Q: The target is the BRCT domain of DNA ligase from Nitrosomonas europaea: RTNLAVPGKTFVLTGTLPTMTRDQAKNRIEQQGGKVTGSVSSATSYVVAGSDPGSKYARAIELGIPVLDEDQLLSLLRDTSSSE

The starting nanobody is: EVQLVESGGGVVQPGGSLRLSCAASGFTSSKSTMYWYRQAAGIERELIASIMSTGSTYYVDSVKGRFTISRDNSENTMYLQMNSLRAEDTGLYYCAKRDIIIDTSYNTLTYSAYWGQGTLVTVSS

Modelled complex:
Amino acid sequence: RTNLAVPGKTFVLTGTLPTMTRDQAKNRIEQQGGKVTGSVSSATSYVVAGSDPGSKYARAIELGIPVLDEDQLLSLLRDTSSSE
Amino acid sequence: EVQLVESGGGVVQPGGSLRLSCAASGFTSSKSTMYWYRQAAGIERELIASIMSTGSTYYVDSVKGRFTISRDNSENTMYLQMNSLRAEDTGLYYCAKRDIIIDTSYNTLTYSAYWGQGTLVTVSS
């Protein structure tokens, strides 16, 4: 049994998140066992898209990778205190 | 329950314009990211545009500057204004919505897509 919300999951961030920087999002993901990478591939678990996302957004949709907004990311990480 | 109905397709000449509509029911479209896809014969559906709940838009390079996605929250309807149409724009145009359900008990995510029936756009001289 693990205490981590996203052990072994790989994330790509794109666009601008409404309440946090990419570095802050990366830190929260890593605290829960995830990894953040720079490019989208078929091995990518999730893409987190803010406003004005770039080509990584289209790549995720093409590959069928779930695209999360910030609120969905925080729900997946079990961190709802600041977004409520 | 979720229902998406496209309309506005038709036959136009190259350089012409069409405005597509996607009427939504069973959910509030302004709270969702909504998508336009197109499918040419013998090709997989391709994303062409999306509009996020924030109002942010995304367009693929092949339609940038020619297509504009918008929504009318009072009518729960999304639109695609297509200008400067080309023969390669011919295809069946779909609107779509995707749902994400997160189950933290199993650290799992369910990812579902809802599609309309499509509206046909034919660009020919």

All structures and binding effects here are computed predictions, not measurements.

What do S to V at position 50 in the binder's CDR2 and Y to T at position 111 in CDR3 do?

A: Predicted binding is about the same, so the starting design remains the current lead. V50 trades a hydrogen bond to the target's Y57 for packing against it, while the smaller T111 still reaches target P66.

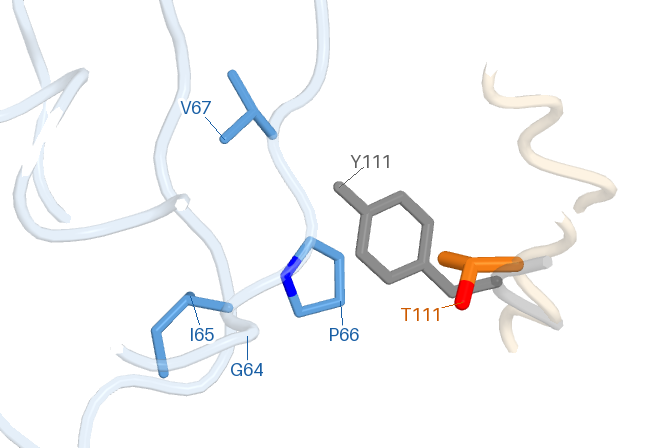
Y to T at position 111 beside target P66, with the old side chain gray, the new one orange and target residues blue. Only one of the repeated predictions is pictured each time, with dashes for its possible hydrogen bonds; the text goes by what most predictions agree on, which may be fewer bonds.

Q: What about I to L at position 100 and Y to L at position 111, both in CDR3?

A: The predicted effect is negative. I100 originally rests against the target's L68 and Q72, and Y111 against its P66. The variant cannot be placed reliably on the target, so contacts offer no explanation.

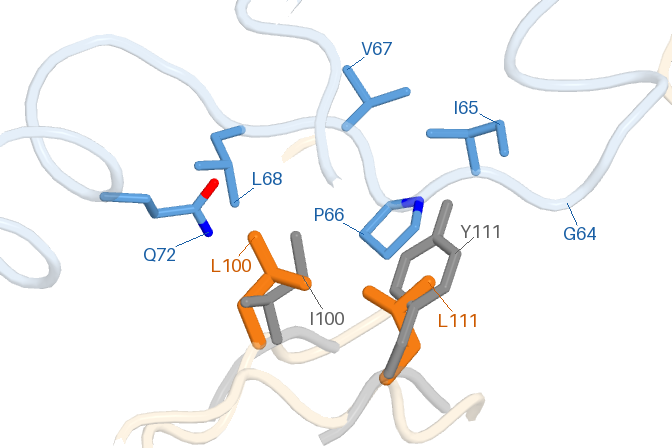
I to L at position 100 and Y to L at position 111, near target P66, L68 and Q72.

Q: And M to S at position 52 in CDR2, with I to H at position 100?

A: This pair is expected to hurt. It puts polar side chains where M52 meets target P53 and Y57, and where I100 meets target L68 and Q72. Losing hydrophobic surface may matter, but the variant's binding arrangement is uncertain.

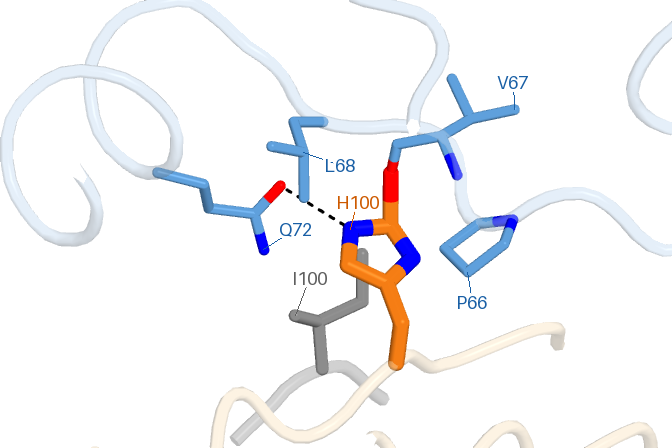
I to H at position 100, near target L68 and Q72.

Q: How about I to V at position 100 and S to Y at position 105, also in CDR3?

A: The predicted effect is positive, and this becomes the current lead. The shorter V100 still touches target L68 and Q72. S105 only grazes target R78, and Y105 has no stable partner, so the contacts leave the gain unexplained.

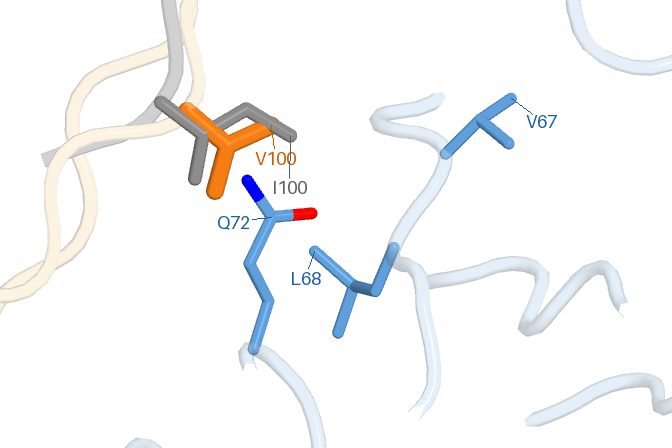
I to V at position 100, near target V67, L68 and Q72.

Q: What follows from V to I at position 100, Y to S at position 105 and A to F at position 113 in CDR3?

A: Together they are expected to hurt. I100 touches target Q72 but misses L68, although binder N107 gains a hydrogen bond to target R78. Positions 105 and 113 make no lasting contact before or after. Undoing the previous changes may be the cause, but F113 could contribute.

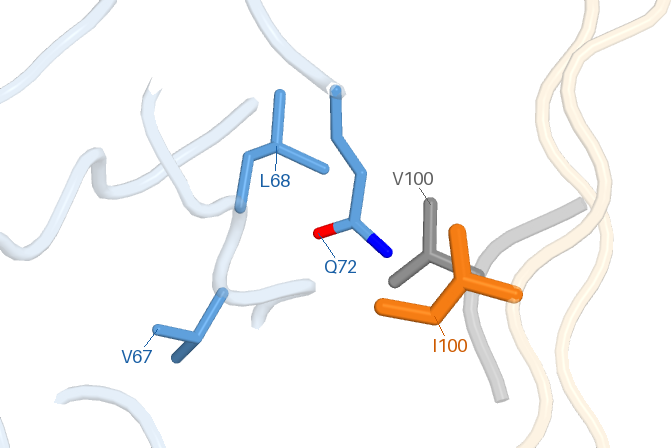
V to I at position 100, near target V67, L68 and Q72.

Q: What about T to F at position 57 in CDR2 and I to M at position 102 in CDR3?

A: Their predicted effect is negative. Either residue at 57 merely brushes target P53. M102 keeps target S75 and L76 but loses Q72, and binder L109 leaves target P66. Branched isoleucine may fit this helix better than flexible methionine.

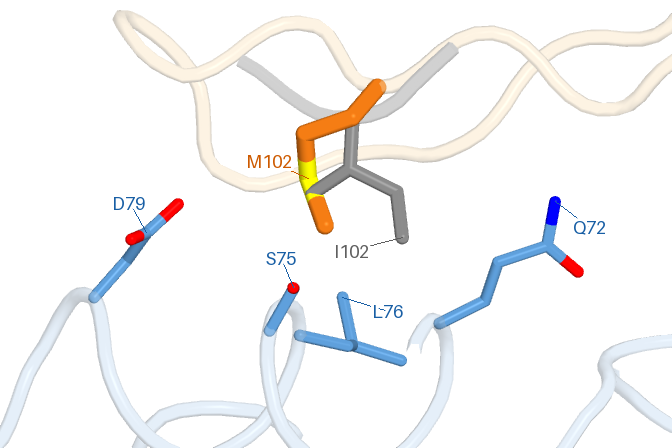
I to M at position 102, near target Q72, S75 and L76.

Q: Within CDR3, what about N to H at position 107, L to Y at position 109 and Y to M at position 111?

A: These are expected to help greatly, and all enter the current lead. N107 hydrogen-bonds to the backbone of target A5, whereas H107 lies against A5 and bonds to the backbone of target L76. Y109 retains target Y46 and P66 but releases L76, and M111 retains target P66 but releases I65.

Binder V100 now touches target P66 and swaps packing on Q72 for a hydrogen bond from its own backbone. Binder T104 gains a bond to the backbone of target S75. The whole loop may sit better, though no single change can take the credit.

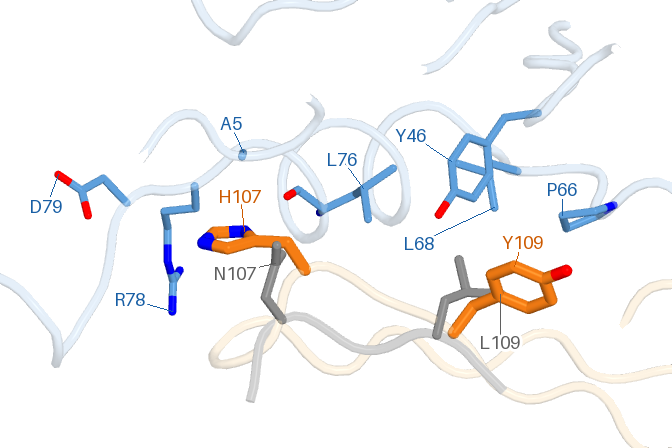
N to H at position 107 and L to Y at position 109, near target A5, Y46, P66 and L76.

Q: And S to E at position 50 with Y to V at position 58, both in CDR2?

A: The predicted effect is strongly negative. E50 preserves the hydrogen bond to target Y57, but V58 touches target P53 instead of Y57 and A58. Binder M52 also loses target Y57, and binder S56 loses target S51 and D52, despite new contacts from binder Y35 and Y37. Removing an aromatic ring or partly burying a charge could be responsible.

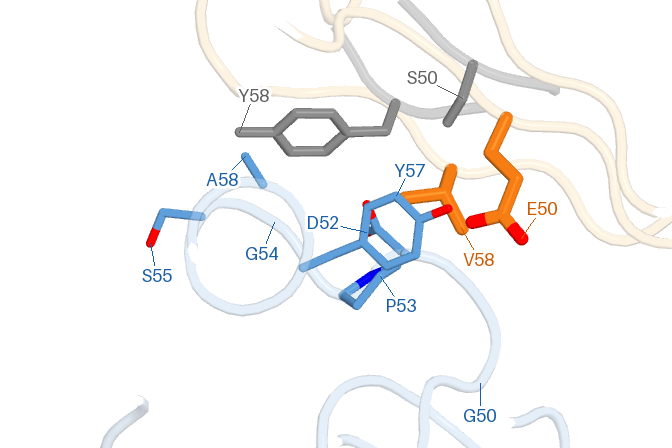
Y to V at position 58 and S to E at position 50, near target P53, Y57 and A58.

Q: What do V to I at position 100 and T to S at position 104 in CDR3 do?

A: They are roughly neutral in the prediction, so the current lead stays. The larger I100 adds target V67. S104 loses target T80 but, still carrying a hydroxyl, keeps the bond to the backbone of target S75.

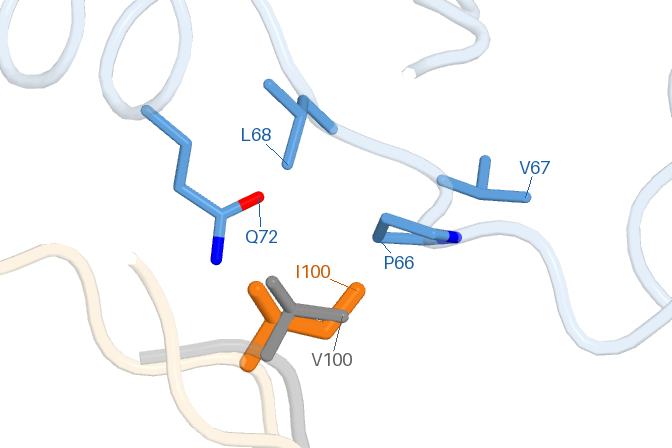
V to I at position 100, near target P66, V67, L68 and Q72.

Q: Suppose V to I at position 100 comes with T to N at position 54 and S to N at position 56 in CDR2?

A: That combination is expected to hurt. I100 again adds target V67, and position 54 has no regular partner either way. N56 still touches target S51 but lacks serine's hydrogen bond to the backbone of target D52. Since I100 also appears in a neutral variant, the CDR2 changes are the likelier cause.

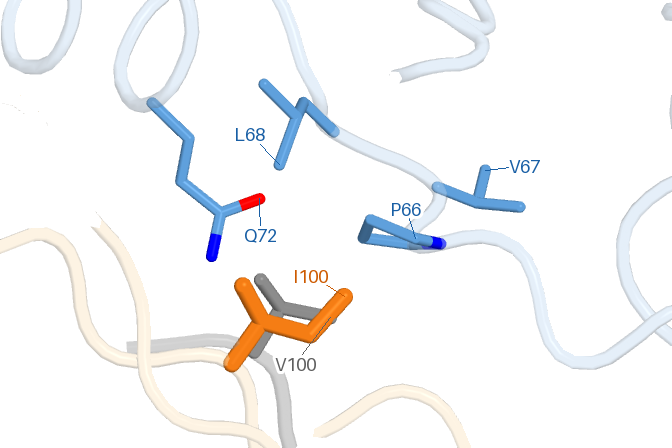
V to I at position 100, beside target P66, V67, L68 and Q72.

Q: How about T to D at position 104 and Y to V at position 109?

A: The predicted effect is negative. D104 forms a salt bridge with target R78 but gives up the bond to target S75. V109 keeps target Y46 and P66 and adds L76, while binder V100 loses target P66. The new charge pair apparently does not offset the losses.

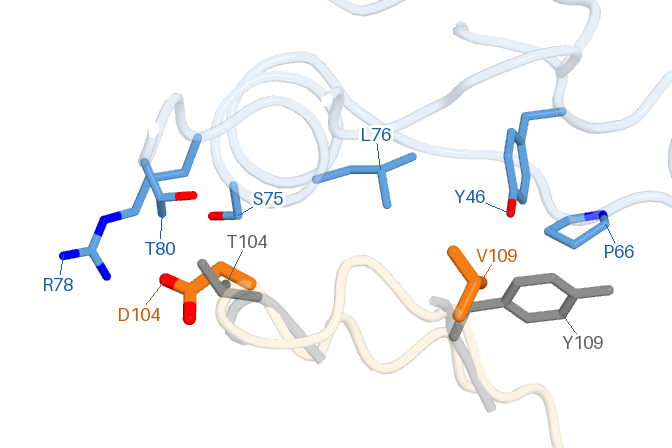
T to D at position 104 and Y to V at position 109, near target Y46, P66, S75 and R78.

Q: What about M to E at position 52, H to N at position 107 and Y to V at position 109?

A: This variant is expected to hurt badly. E52 loses methionine's contacts with target P53 and Y57, a surface probably unsuited to charge. N107 bonds to the backbones of target A5 and L76, and V109 adds L76. Binder S56 loses target S51 and D52, and binder V100 again leaves target P66.

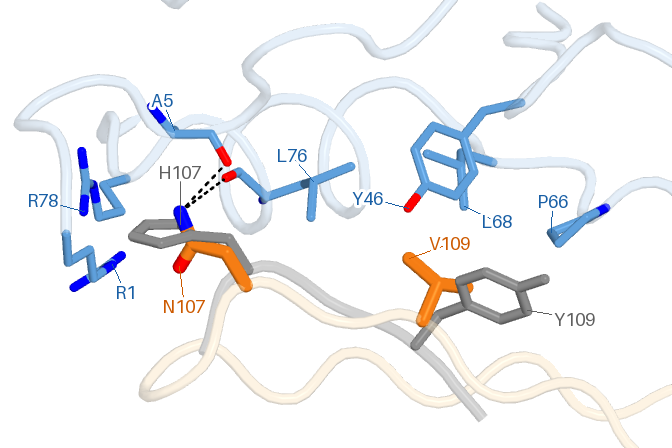
H to N at position 107 and Y to V at position 109, near target A5, Y46, P66 and L76.

Q: And just H to N at position 107 with Y to V at position 109?

A: The predicted effect is again strongly negative, so a large loss does not require E52. N107 now only skims target A5 and L76. V109 touches target Y46, P66 and L76, but binder V100 loses P66 and binder T104 loses its bond to target S75. Every V109 variant separates binder V100 from target P66, suggesting that tyrosine's bulk helps position the loop.

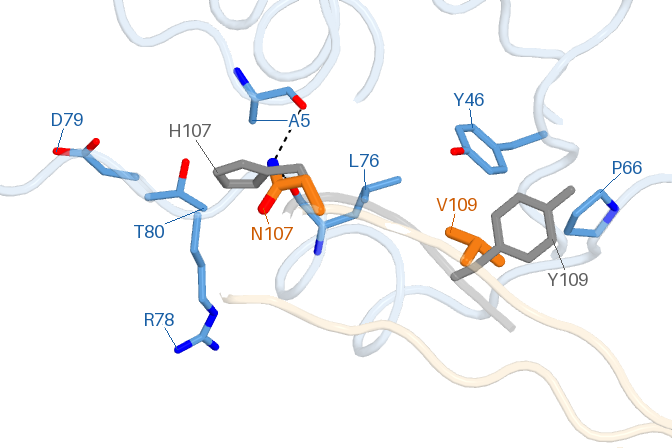
H to N at position 107 and Y to V at position 109, beside target A5, Y46, P66 and L76.

Q: What happens with Y to L at position 35 in CDR1 and T to N at position 104?

A: They are expected to help, and both join the current lead. L35 keeps the hydrophobic contact with target I61. N104 rests on target S75, without threonine's hydrogen bond or its contacts with target R78 and T80.

Elsewhere, binder T54 meets target D69, and binder R98 touches target I61 and bonds to the backbone of I65, while binder S56 loses its bond to target D52. The gain may come from this wider adjustment.

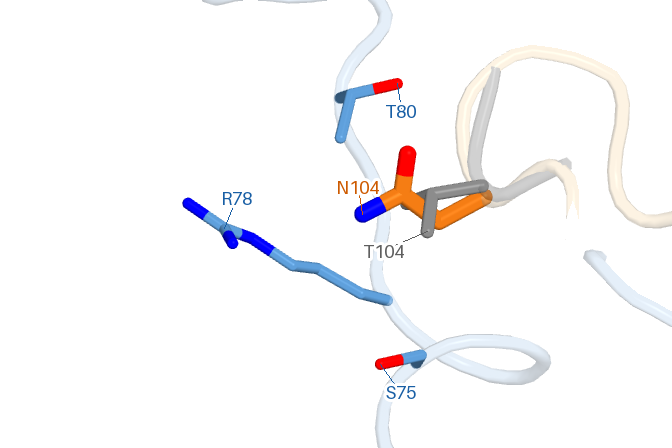
T to N at position 104, near target S75, R78 and T80.

Q: What about S to N at position 53 in CDR2, with T to E at position 108 and Y to M at position 109 in CDR3?

A: Their predicted effect is negative. N53 turns a faint contact with target D69 into a hydrogen bond, but E108 loses threonine's light touch on target Y46 and L76. M109 keeps only target P66, losing Y46. Binder H107 also loses target A5 and L76, and binder I102 loses target S75, suggesting a looser CDR3.

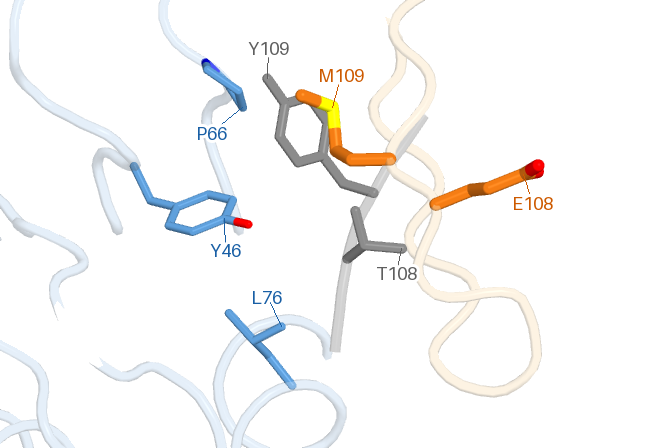
Y to M at position 109 and T to E at position 108, near target Y46, P66 and L76.

Q: And N to H at position 104 with M to V at position 111?

A: Predicted binding hardly moves, and the current lead stands. H104 loses target S75, while V111 preserves the contact with target P66. New contacts from binder H107 and Y109 may balance losses at binder V100 and I102.

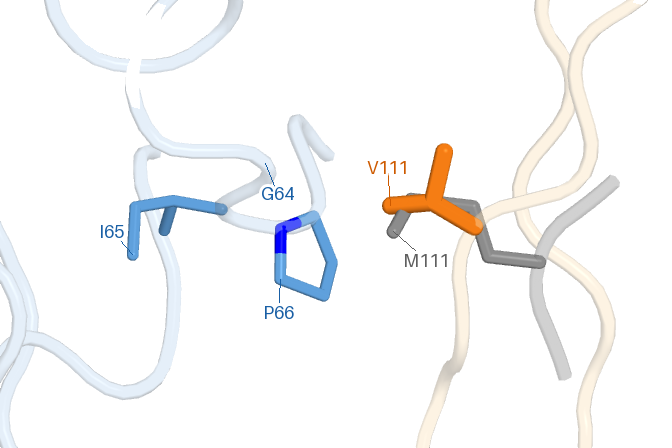
M to V at position 111, near target G64, I65 and P66.

Q: How about M to W at position 52 and R to I at position 98 in CDR3?

A: These are expected to hurt considerably. W52 keeps target P53 and Y57 and adds A49 and V67. I98 still touches target I61, but its side chain cannot replace arginine's hydrogen bond to the backbone of target I65. Binder V100 and I102 both lose target L68. Tryptophan's bulk or the missing bond may shift the binder.

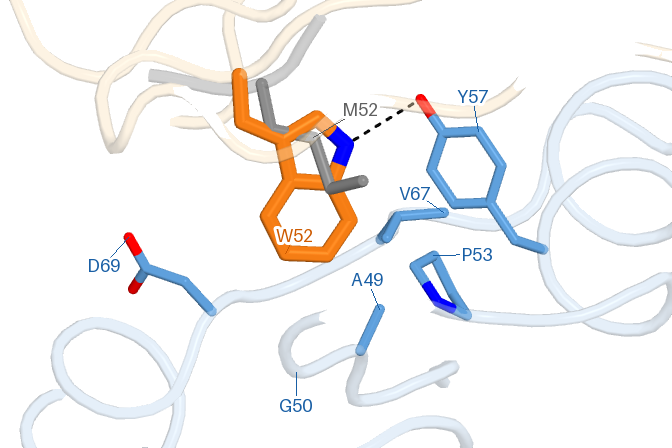
M to W at position 52, near target A49, P53, Y57 and V67.

Q: Which design is best overall?

A: The current lead, predicted to bind far better than the start, carries the new residues L35, V100, N104, Y105, H107, Y109 and M111: EVQLVESGGGVVQPGGSLRLSCAASGFTSSKSTMLWYRQAAGIERELIASIMSTGSTYYVDSVKGRFTISRDNSENTMYLQMNSLRAEDTGLYYCAKRDVIIDNYYHTYTMSAYWGQGTLVTVSS

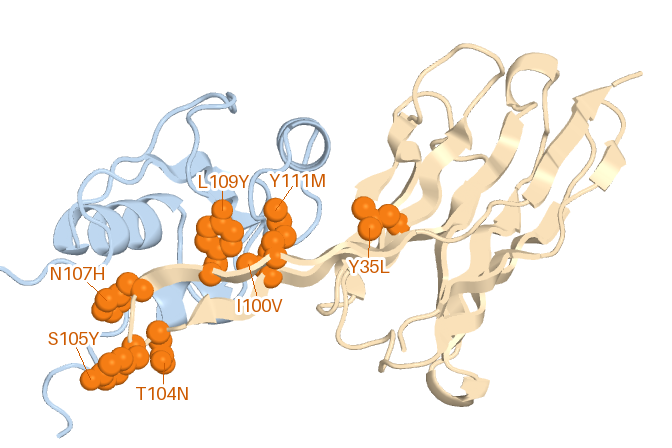
The final complex, with the target pale blue, the binder pale orange and side chains that differ from the start as orange spheres.

Q: What does this target want from a binder?

A: The predictions favor a largely hydrophobic CDR3 supported by backbone hydrogen bonds. Branched V100 and I102 cover the target's L68 and its helix from Q72 to L76, while the rings of H107 and Y109 meet its A5, Y46 and P66. Position 111 accepts several side chains against target P66, and position 104 several uncharged polar ones.

Around target Y57 and I61, they favor small S50, flexible hydrophobic M52, aromatic Y58 and aliphatic L35, with R98 bonding to the target's backbone.

They disfavor variants that shrink Y58, replace Y109 with valine or methionine, put leucine or histidine at 100, or make 52 polar or bulky. Because the changes come in groups, these preferences for individual positions remain inferences.